The target was a methyltransferase from Desulfosarcina widdelii: MRKFTEGLVDTETIVEALDIQPGQTIIDAGCGTGYMSRIFSRVVTLSGKIYAVDRDSYFIEKLSEETEGGNIEAIQSDIAQLDGLDDRIADLIYAATVIHALSRPQLTAFIKEARRLLKPDARLAIVEIEKKETPFGPAIENRTSPEELVEKVPMVPLKTVRAGDHFYMQVFLNSEK

The starting design was a 66-residue minibinder: MFEFELNPEQDELFEEVLKENGISESDFTEEDLNMIFFGIRMMPADLSKEEKKEHLKKMMFRMLKR

This is the structural model for those sequences.
């Protein structure tokens, strides 16, 4: 199986900007190989919990085997259908390179689920490719800018962070408003 | 060093486009392969196999152009 690096996304800047605390619960929505889940797992320590969610059974089965006995729980599921997780369980939901592939109804369903799962005043972080010419990635018309995200997501926007040469991270607050 | 991998379907797609276009994986730099693989990962699920192949072919030839 071919492997590659996520060096195109600035993970150090992302982790620093999210101000993650030991003991927190994080949902990695669309976790893939679990690269970010493993970083989050270390930062929250064994007192915290990571739910690594992806619909791809290949990735979830490998992640589950590789991380058995730790604080990562790998879940094969649609990120908008996490019925097995309780309301208000998460301090952070992280979704990188996922929302550009969602239809508008799918995005709405994901955000509704995120609002249910997030604690009051907890954060949703979305990492996506910038809506401009890049050497790779989906067609520009299929991308979502930070401004479009702020318009579409009914949560309080907190900040937009540059997450590498071609990526941004938009952070929202799960406000009871 | 390796943070992602292609799933079996994505790996097959990459192999098929190489074969169909007479390209070898060794024709690319490591940096170009990294971008290609990231691009494969980011393809929308609603693209047909033929659309995915066409997008991947264009990306490959753009990177091979000297």
């Amino acid at each position: 199986m071919r492997k590659f690096t996520e060096g195109l996304v600035d993970t150090e800047t992302i982790v620093e900007a999210l101000d993650i605390q030991p003991g927190q619960t994080i949902i990695d929505a669309g976790c893939g190989t679990g690269y970010m889940s493993r970083i989050f797992s270390r930062v929250v320590t064994l007192s915290g919990k990571i739910y690594a969610v992806d619909r791809d059974s290949y990735f979830i089965e490998k992640l589950s085997e590789e991380t058995e006995g730790g604080n990562i729980e790998a879940i094969q599921s649609d990120i908008a259908q996490l019925d097995g997780l309780d309301d208000r369980i998460a301090d952070l939901i992280y979704a990188a390179t996922v929302i550009h592939a969602l239809s508008r109804p799918q995005l709405t369903a994901f955000i509704k689920e995120a609002r249910r799962l997030l604690k009051p005043d907890a954060r949703l972080a979305i990492v996506e490719i910038e809506k401009k010419e890049t050497p790779f990635g989906p067609a520009i018309e299929n991308r979502t800018s930070p401004e479009e995200l702020v318009e579409k997501v009914p949560m309080v926007p907190l900040k937009t962070v540059r997450a590498g040469d071609h990526f941004y991270m938009q952070v929202f607050l799960n406000s009871e408003k | 060093m390796f943070e992602f991998e292609l799933n079996p379907e994505q790996d097959e797609l990459f192999e098929e486009v190489l074969k169909e276009n007479g390209i070898s994986e060794s024709d690319f730099t490591e940096e170009d392969l990294n971008m290609i693989f990231f691009g494969i990962r980011m393809m929308p699920a609603d693209l047909s196999k033929e659309e995915k192949k066409e997008h991947l072919k264009k990306m490959m030839f753009r990177m091979l152009k000297r």

In the starting model, the binder's N-terminal loop and first helix lay along the target's N-terminal segment and reached target Y35, D56, Y58, F59 and K62. Its second helix faced a largely nonpolar surface including target L8, T97, H100, I129, P135, F136, P138 and F167, and its third helix approached target G137. All structures and binding effects were computed, and none was measured. Each round introduced binder mutations into the best design so far, termed the reference.

Round 1 combined N7V+F14W+E15I+R41Q, and predicted affinity dropped sharply. Binder N7 had hydrogen-bonded to target D56, F14 and E15 had rested against target R2, with E15 forming a salt bridge, and R41 had contacted target F4. Valine and isoleucine cannot make those polar interactions. However, the variant could not be placed reliably on the target, and the loss could not be assigned to one mutation.

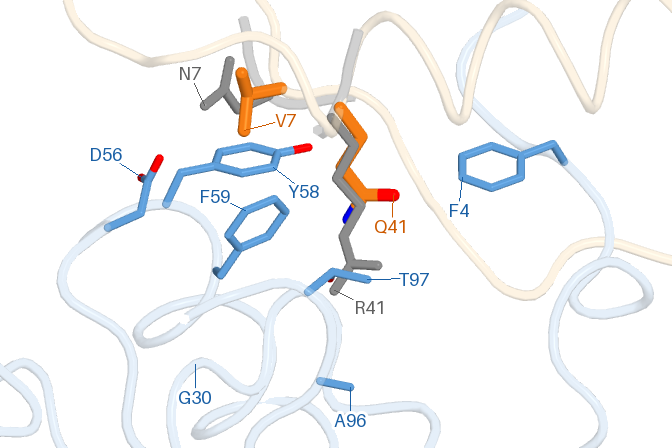
N7V and R41Q near target F4, D56, F59 and T97, with old side chains in gray, new ones in orange and target residues in blue. Dashes in these pictures mark polar contacts in a single prediction; the text follows the consensus of the predictions, so the two can differ.

In round 2, the E15Q variant was predicted to bind about as tightly as the reference and was not kept. Neutral glutamine gave up the salt bridge to target R2, and binder E3 lost backbone hydrogen bonds nearby. That salt bridge thus appeared dispensable, and its removal alone was unlikely to explain round 1.

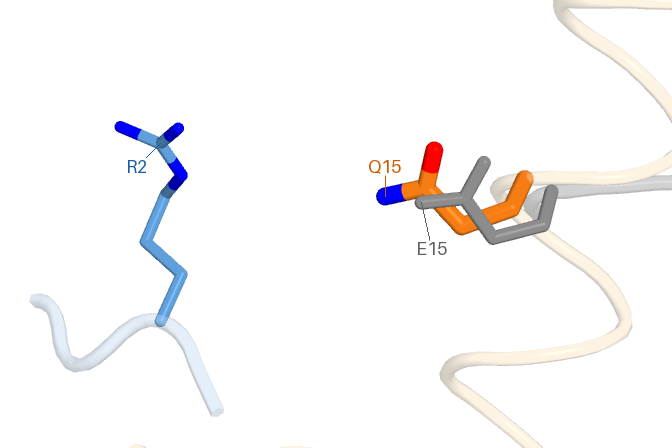
E15Q beside target R2.

When E3N+Q10I+D11Q+N34T was applied in round 3, predicted binding went far down. Binder E3 had hydrogen-bonded to target Y35 and to the backbone around target F4 to G7. Binder D11 had paired with target R2, N34 had bonded to the backbone of target T5, and Q10 had only grazed target F59. Disturbing several polar anchors together may have been responsible, but the modelled complex was too uncertain to show new contacts.

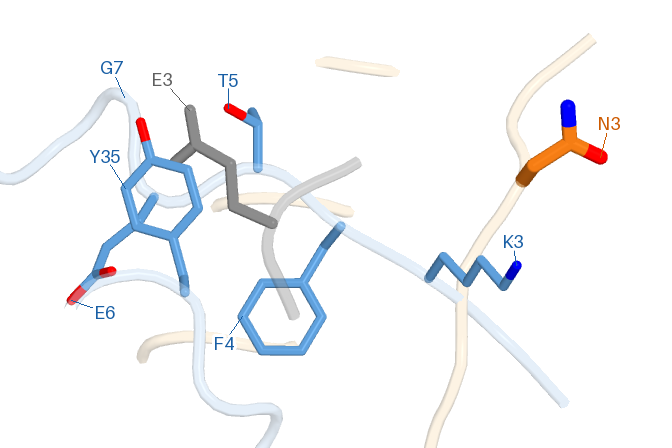
E3N, with the variant laid onto the earlier design's pose, near target F4, T5, E6, G7 and Y35.

With F38M in round 4, predicted affinity climbed, and the variant became the reference. In the second helix, binder F38 had contacted target F4, E6, L8, V9, T97, F136 and F167, whereas methionine kept only target L8 and F136. The shorter contact list did not explain the gain, although a flexible nonpolar chain may have fitted this space with less strain than a rigid ring.

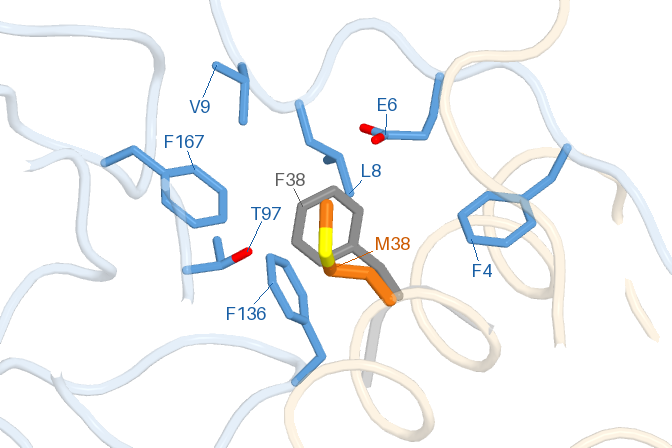
F38M among target F4, L8, V9, T97, F136 and F167.

In round 5, the F4Y variant was predicted to bind more tightly than the reference and replaced it. This binder loop residue retained its backbone hydrogen bond to target F4 and its packing against target F4 and E6, and now also reached target Y35. Tyrosine preserves the ring while adding a polar tip, which plausibly suited these mixed aromatic and polar surroundings.

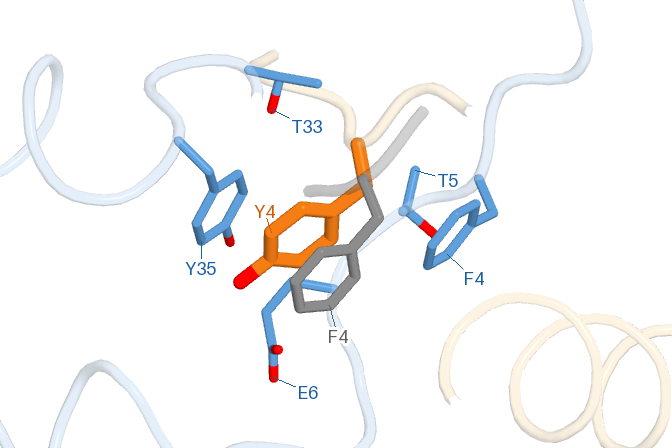
F4Y near target F4, E6 and Y35.

Round 6 applied Y4N+D11E+P44L+H55Q. Predicted binding went up, and the whole set was carried forward. Binder N4 traded contact with target Y35 for hydrogen bonds to target E6 and T33, showing that a ring was not obligatory here. Binder E11 kept the salt bridge to target R2, while Q55 lost the histidine's bond to the backbone of target G137. In the loop after the second helix, L44 lay against target H100, A101 and N142, where proline had scarcely reached A101. The added packing and hydrogen bonds were both plausible contributors.

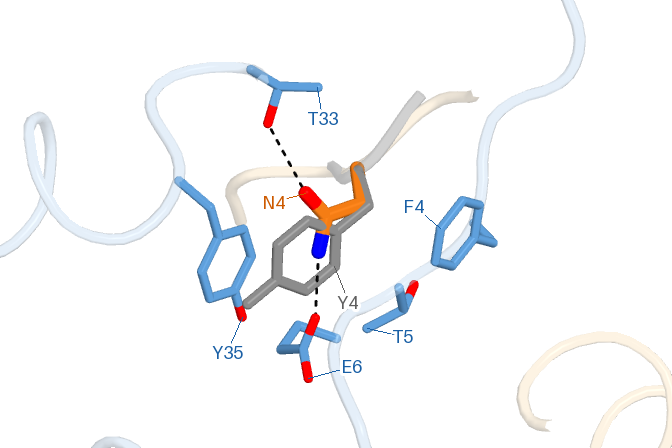
Y4N near target F4, E6, T33 and Y35.

With E5L+R41E+M42I+R62M in round 7, predicted affinity fell steeply, and the set was rejected. Binder L5 lost the glutamate's hydrogen bond to target Y58 and salt bridge to target K62, contacting target F4 instead. Binder I42 still met target T97, H100 and P138, but touched F136 and G137 in place of I129 and F167. Binder positions 41 and 62 were marginal before and after. The shorter, branched isoleucine may have filled the methionine's site poorly, though this round did not isolate it.

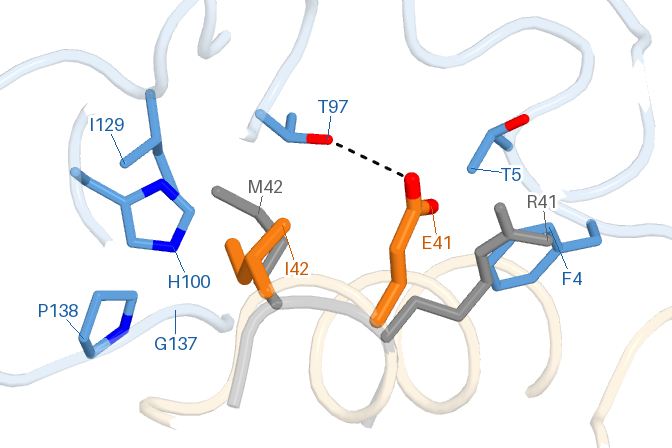
M42I and R41E near target T97, H100, I129, G137 and P138.

In round 8, the M42N variant was predicted to bind far less tightly than the reference and was discarded. Asparagine kept the backbone hydrogen bond to target H100 and added a bond to target T97, but no longer reached target I129, P138 or F167. The new polar bond evidently did not compensate for the lost nonpolar packing. Both replacements at binder position 42 had lost target I129 and F167, suggesting that methionine's reach mattered.

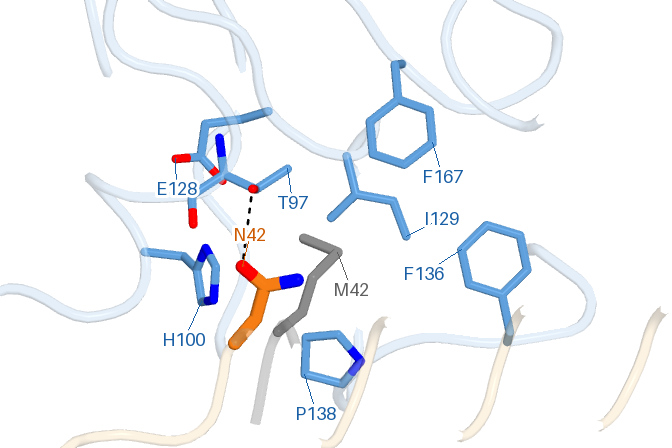
M42N among target T97, H100, I129, P138 and F167.

When N4Y+E31R+A45P was applied in round 9, predicted binding rose, giving a new reference. At the start of the second helix, binder E31 had made no lasting contact, whereas arginine formed salt bridges with target E6 and D165. Binder P45 gained contact with target A101. The restored Y4 gave up the bonds to target E6 and T33 and paired its backbone with target R2, while binder F2 took over the pairing with target F4. Matching a positive charge to an acidic patch was a reasonable explanation, but its effect could not be separated from the other changes.

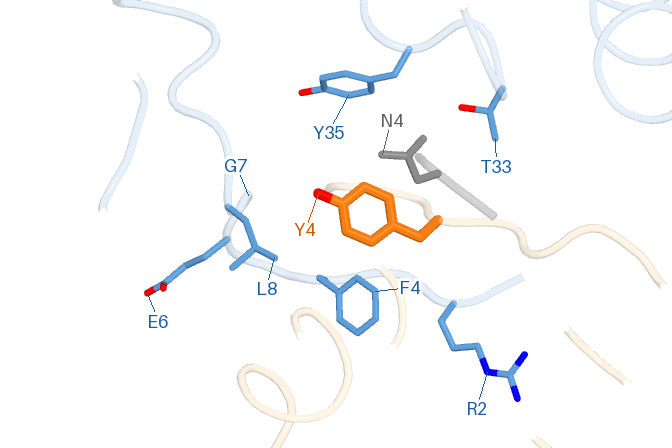
N4Y near target R2, F4, E6 and T33.

With Q55E in round 10, predicted affinity was preserved, and the reference stood. Neither residue at this third-helix position held a contact with the target, so the added charge had no direct partner. A hydrogen bond from binder R62 to the backbone of target P135 disappeared without evident cost.

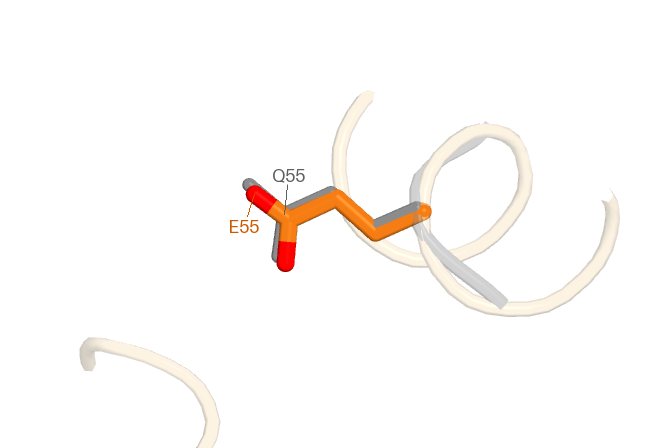
Q55E, with no target residue close enough to be drawn.

In round 11, the F2N+F37R+R41K+M59T variant was predicted to bind more tightly than the reference and was adopted. Binder F2 had lain along target F4 to G7 and Y35, and F37 against target R2 and F4. Their polar replacements made little or no contact. Binder K41 only brushed target T33 and F59, and T59 preserved the contact with target F136. Meanwhile, binder M1 moved from target T5 to target T33, F59 and K62. Removing the rings may have let the binder's N-terminus settle differently, but the contacts offered no clear account of the gain.

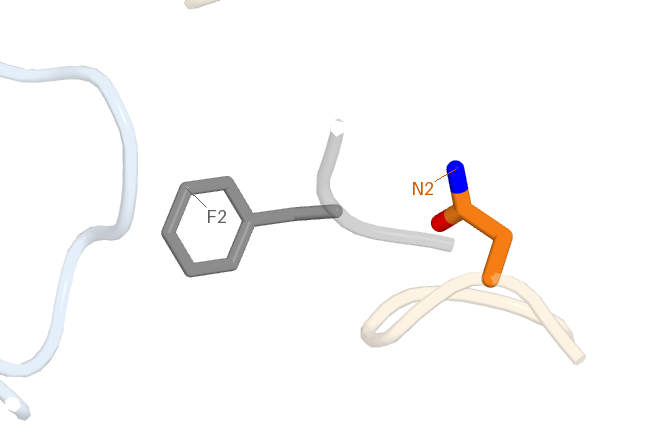
F2N, with the old binder laid onto the new pose and no target residue close enough to be drawn.

Round 12 applied N7Q+R31M+T59D, and predicted binding went down, so none was retained. Binder Q7 stayed against target Y58 and F59 but lost the hydrogen bond to target D56, perhaps because the longer side chain misplaced its amide. Uncharged M31 could not maintain the salt bridge to target D165, and D59 largely withdrew from target F136. Each mutation removed an interaction, and any could have contributed.

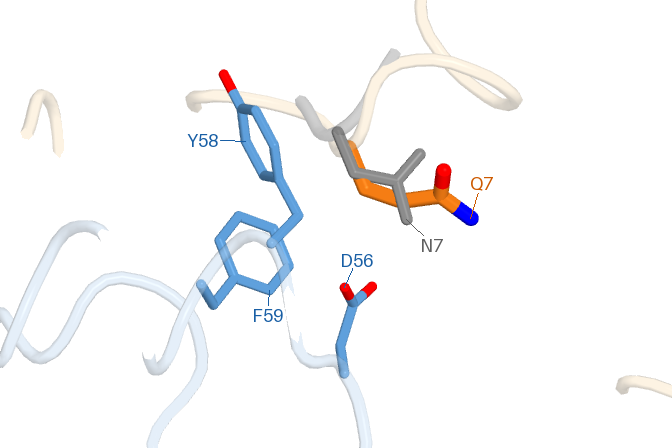
N7Q near target D56, Y58 and F59.

With M1S in round 13, predicted affinity held level, and methionine was left in place. Binder M1 had packed against target T33, F59, K62 and L63, with a backbone hydrogen bond to target E66, whereas serine made only glancing contacts. The terminal residue therefore seemed to contribute less than its contacts implied, possibly because chain ends are mobile.

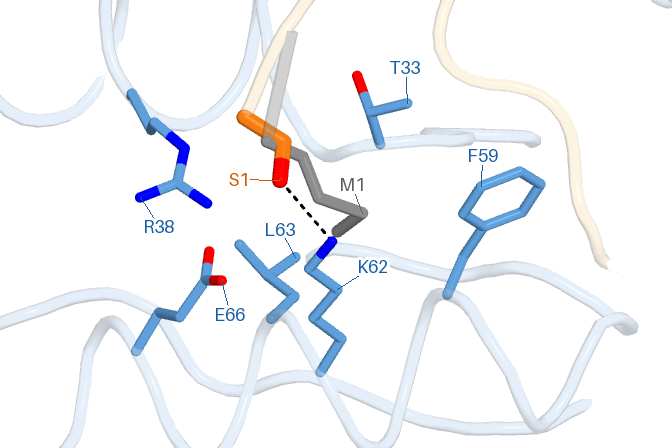
M1S near target T33, F59, K62, L63 and E66.

In round 14, the I23L+G39S+T59E variant was predicted to bind about as tightly as the reference and was not adopted. Binder position 23 remained away from the interface. Binder S39 and E59 each formed a hydrogen bond to the backbone of target G137, and E59 stayed against target F136. The extra bonds brought no net benefit, perhaps because they merely replaced bonds to water. Glutamate's tolerance here also argued against negative charge at binder position 59 as the sole problem in round 12.

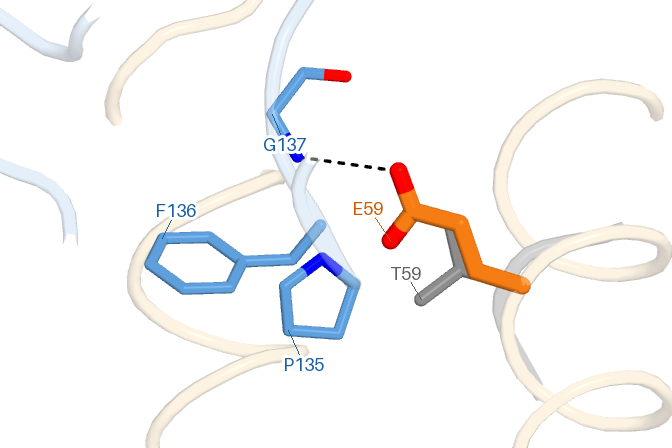
T59E beside target P135, F136 and G137.

When E5F was applied in round 15, predicted binding stayed flat, leaving the reference unchanged. The binder exchanged a hydrogen bond to target Y58 and a salt bridge to target K62 for ring packing against Y58. These alternatives appeared roughly equivalent, which made the loss of binder E5's polar contacts a less likely cause of the drop in round 7.

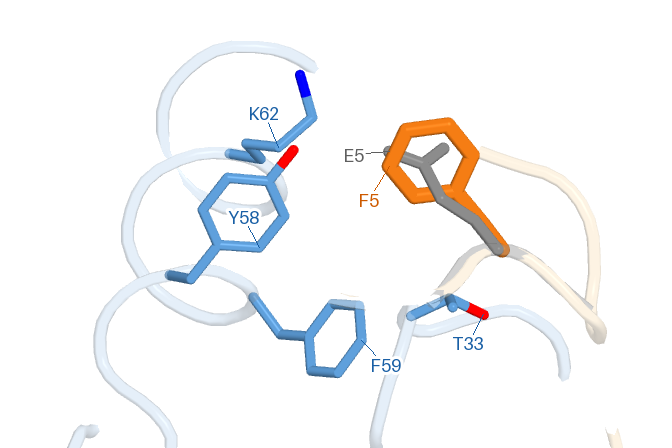
E5F near target Y58, F59 and K62.

With E3Y+Y4W+M35Q in round 16, predicted affinity was essentially unchanged, and the set was not kept. Binder Y3 extended from target Y35 to T5, L8 and V9, while W4 lost the tyrosine's packing and hydrogen bond at target L8. In the second helix, Q35 retained target F136 and bonded to the backbone of target G7, but lost target L8 and P135. Gains and losses may have cancelled, with binder Y3 taking over the coverage of target L8.

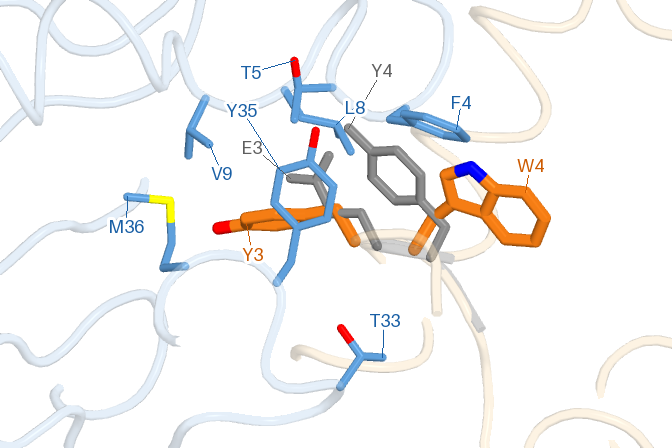
E3Y and Y4W near target F4, T5, L8, V9 and Y35.

In round 17, the M1S+E3I+E5F+R31Q variant was predicted to bind less tightly than the reference and was rejected. The binder shifted on the target. Binder S1 and Q31 held no contacts, I3 moved from target Y35 to K3, F5 no longer packed against target Y58, and Y4 left target L8. Because M1S and E5F had each been neutral alone, the decline pointed to E3I, R31Q or the combination. As in round 12, it coincided with loss of the salt bridge to target D165.

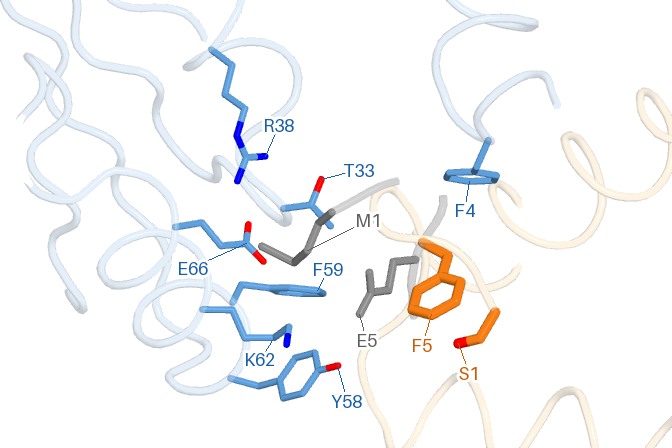
E5F and M1S near target T33, Y58, F59, K62 and E66.

When M35V was applied in round 18, predicted binding fell, and methionine was retained. Binder M35 had spanned target L8, P135 and F136, but valine reached only F136. Binder Y4 and M38 also lost their interactions with target L8, and R31 switched from target D165 to E6. Since the longer glutamine had been tolerated in round 16, albeit alongside other mutations, valine's shortness or branching was the likelier problem.

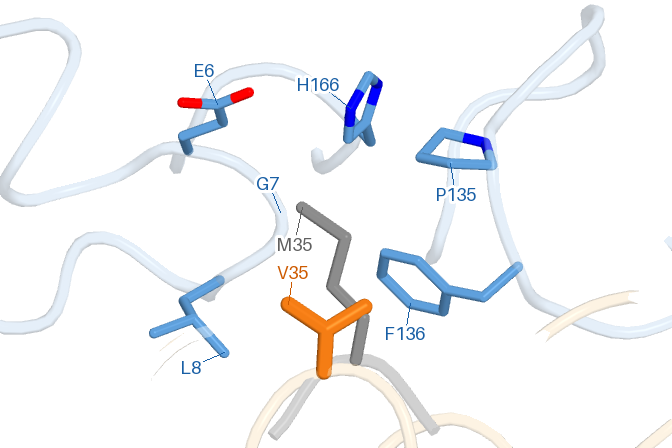
M35V near target L8, P135 and F136.

The best design overall came from round 11 and differed from the start by F2N+F4Y+D11E+E31R+F37R+F38M+R41K+P44L+A45P+H55Q+M59T. It had a confidently modelled interface and was predicted to bind far more tightly than the starting design.

Its sequence was: MNEYELNPEQEELFEEVLKENGISESDFTERDLNMIRMGIKMMLPDLSKEEKKEQLKKTMFRMLKR

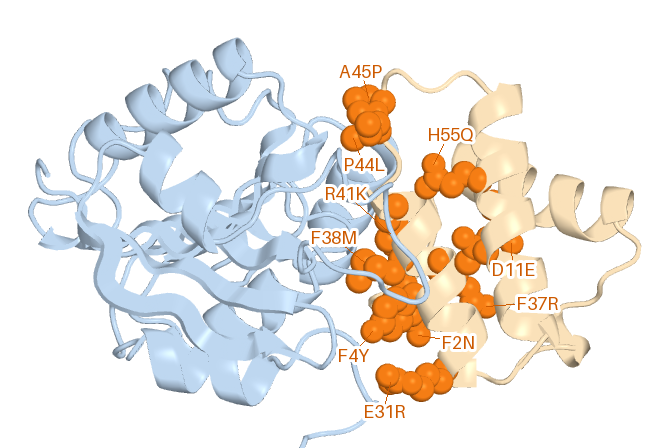
The final complex, with the target in pale blue, the binder in pale orange and side chains that differ from the start as orange spheres.

Overall, the predictions favored long, flexible, nonpolar side chains on the binder's second helix: M42 reaching target I129, P138 and F167, M38 against target L8 and F136, and M35 spanning target L8, P135 and F136. At binder position 4, tyrosine was preferred to phenylalanine and ultimately engaged target L8. With less certainty, because they were tested only in combinations, the predictions supported binder R31 opposite target D165, N7 bonded to target D56, and L44 beside target A101 and N142. Binder positions 1, 5, 15 and 55 tolerated individual changes, and extra hydrogen bonds to target G137 offered no advantage. The features to avoid were a short polar residue at binder position 42, a short branched one at 35, a phenylalanine ring at 38 and, probably, loss of the positive charge at 31.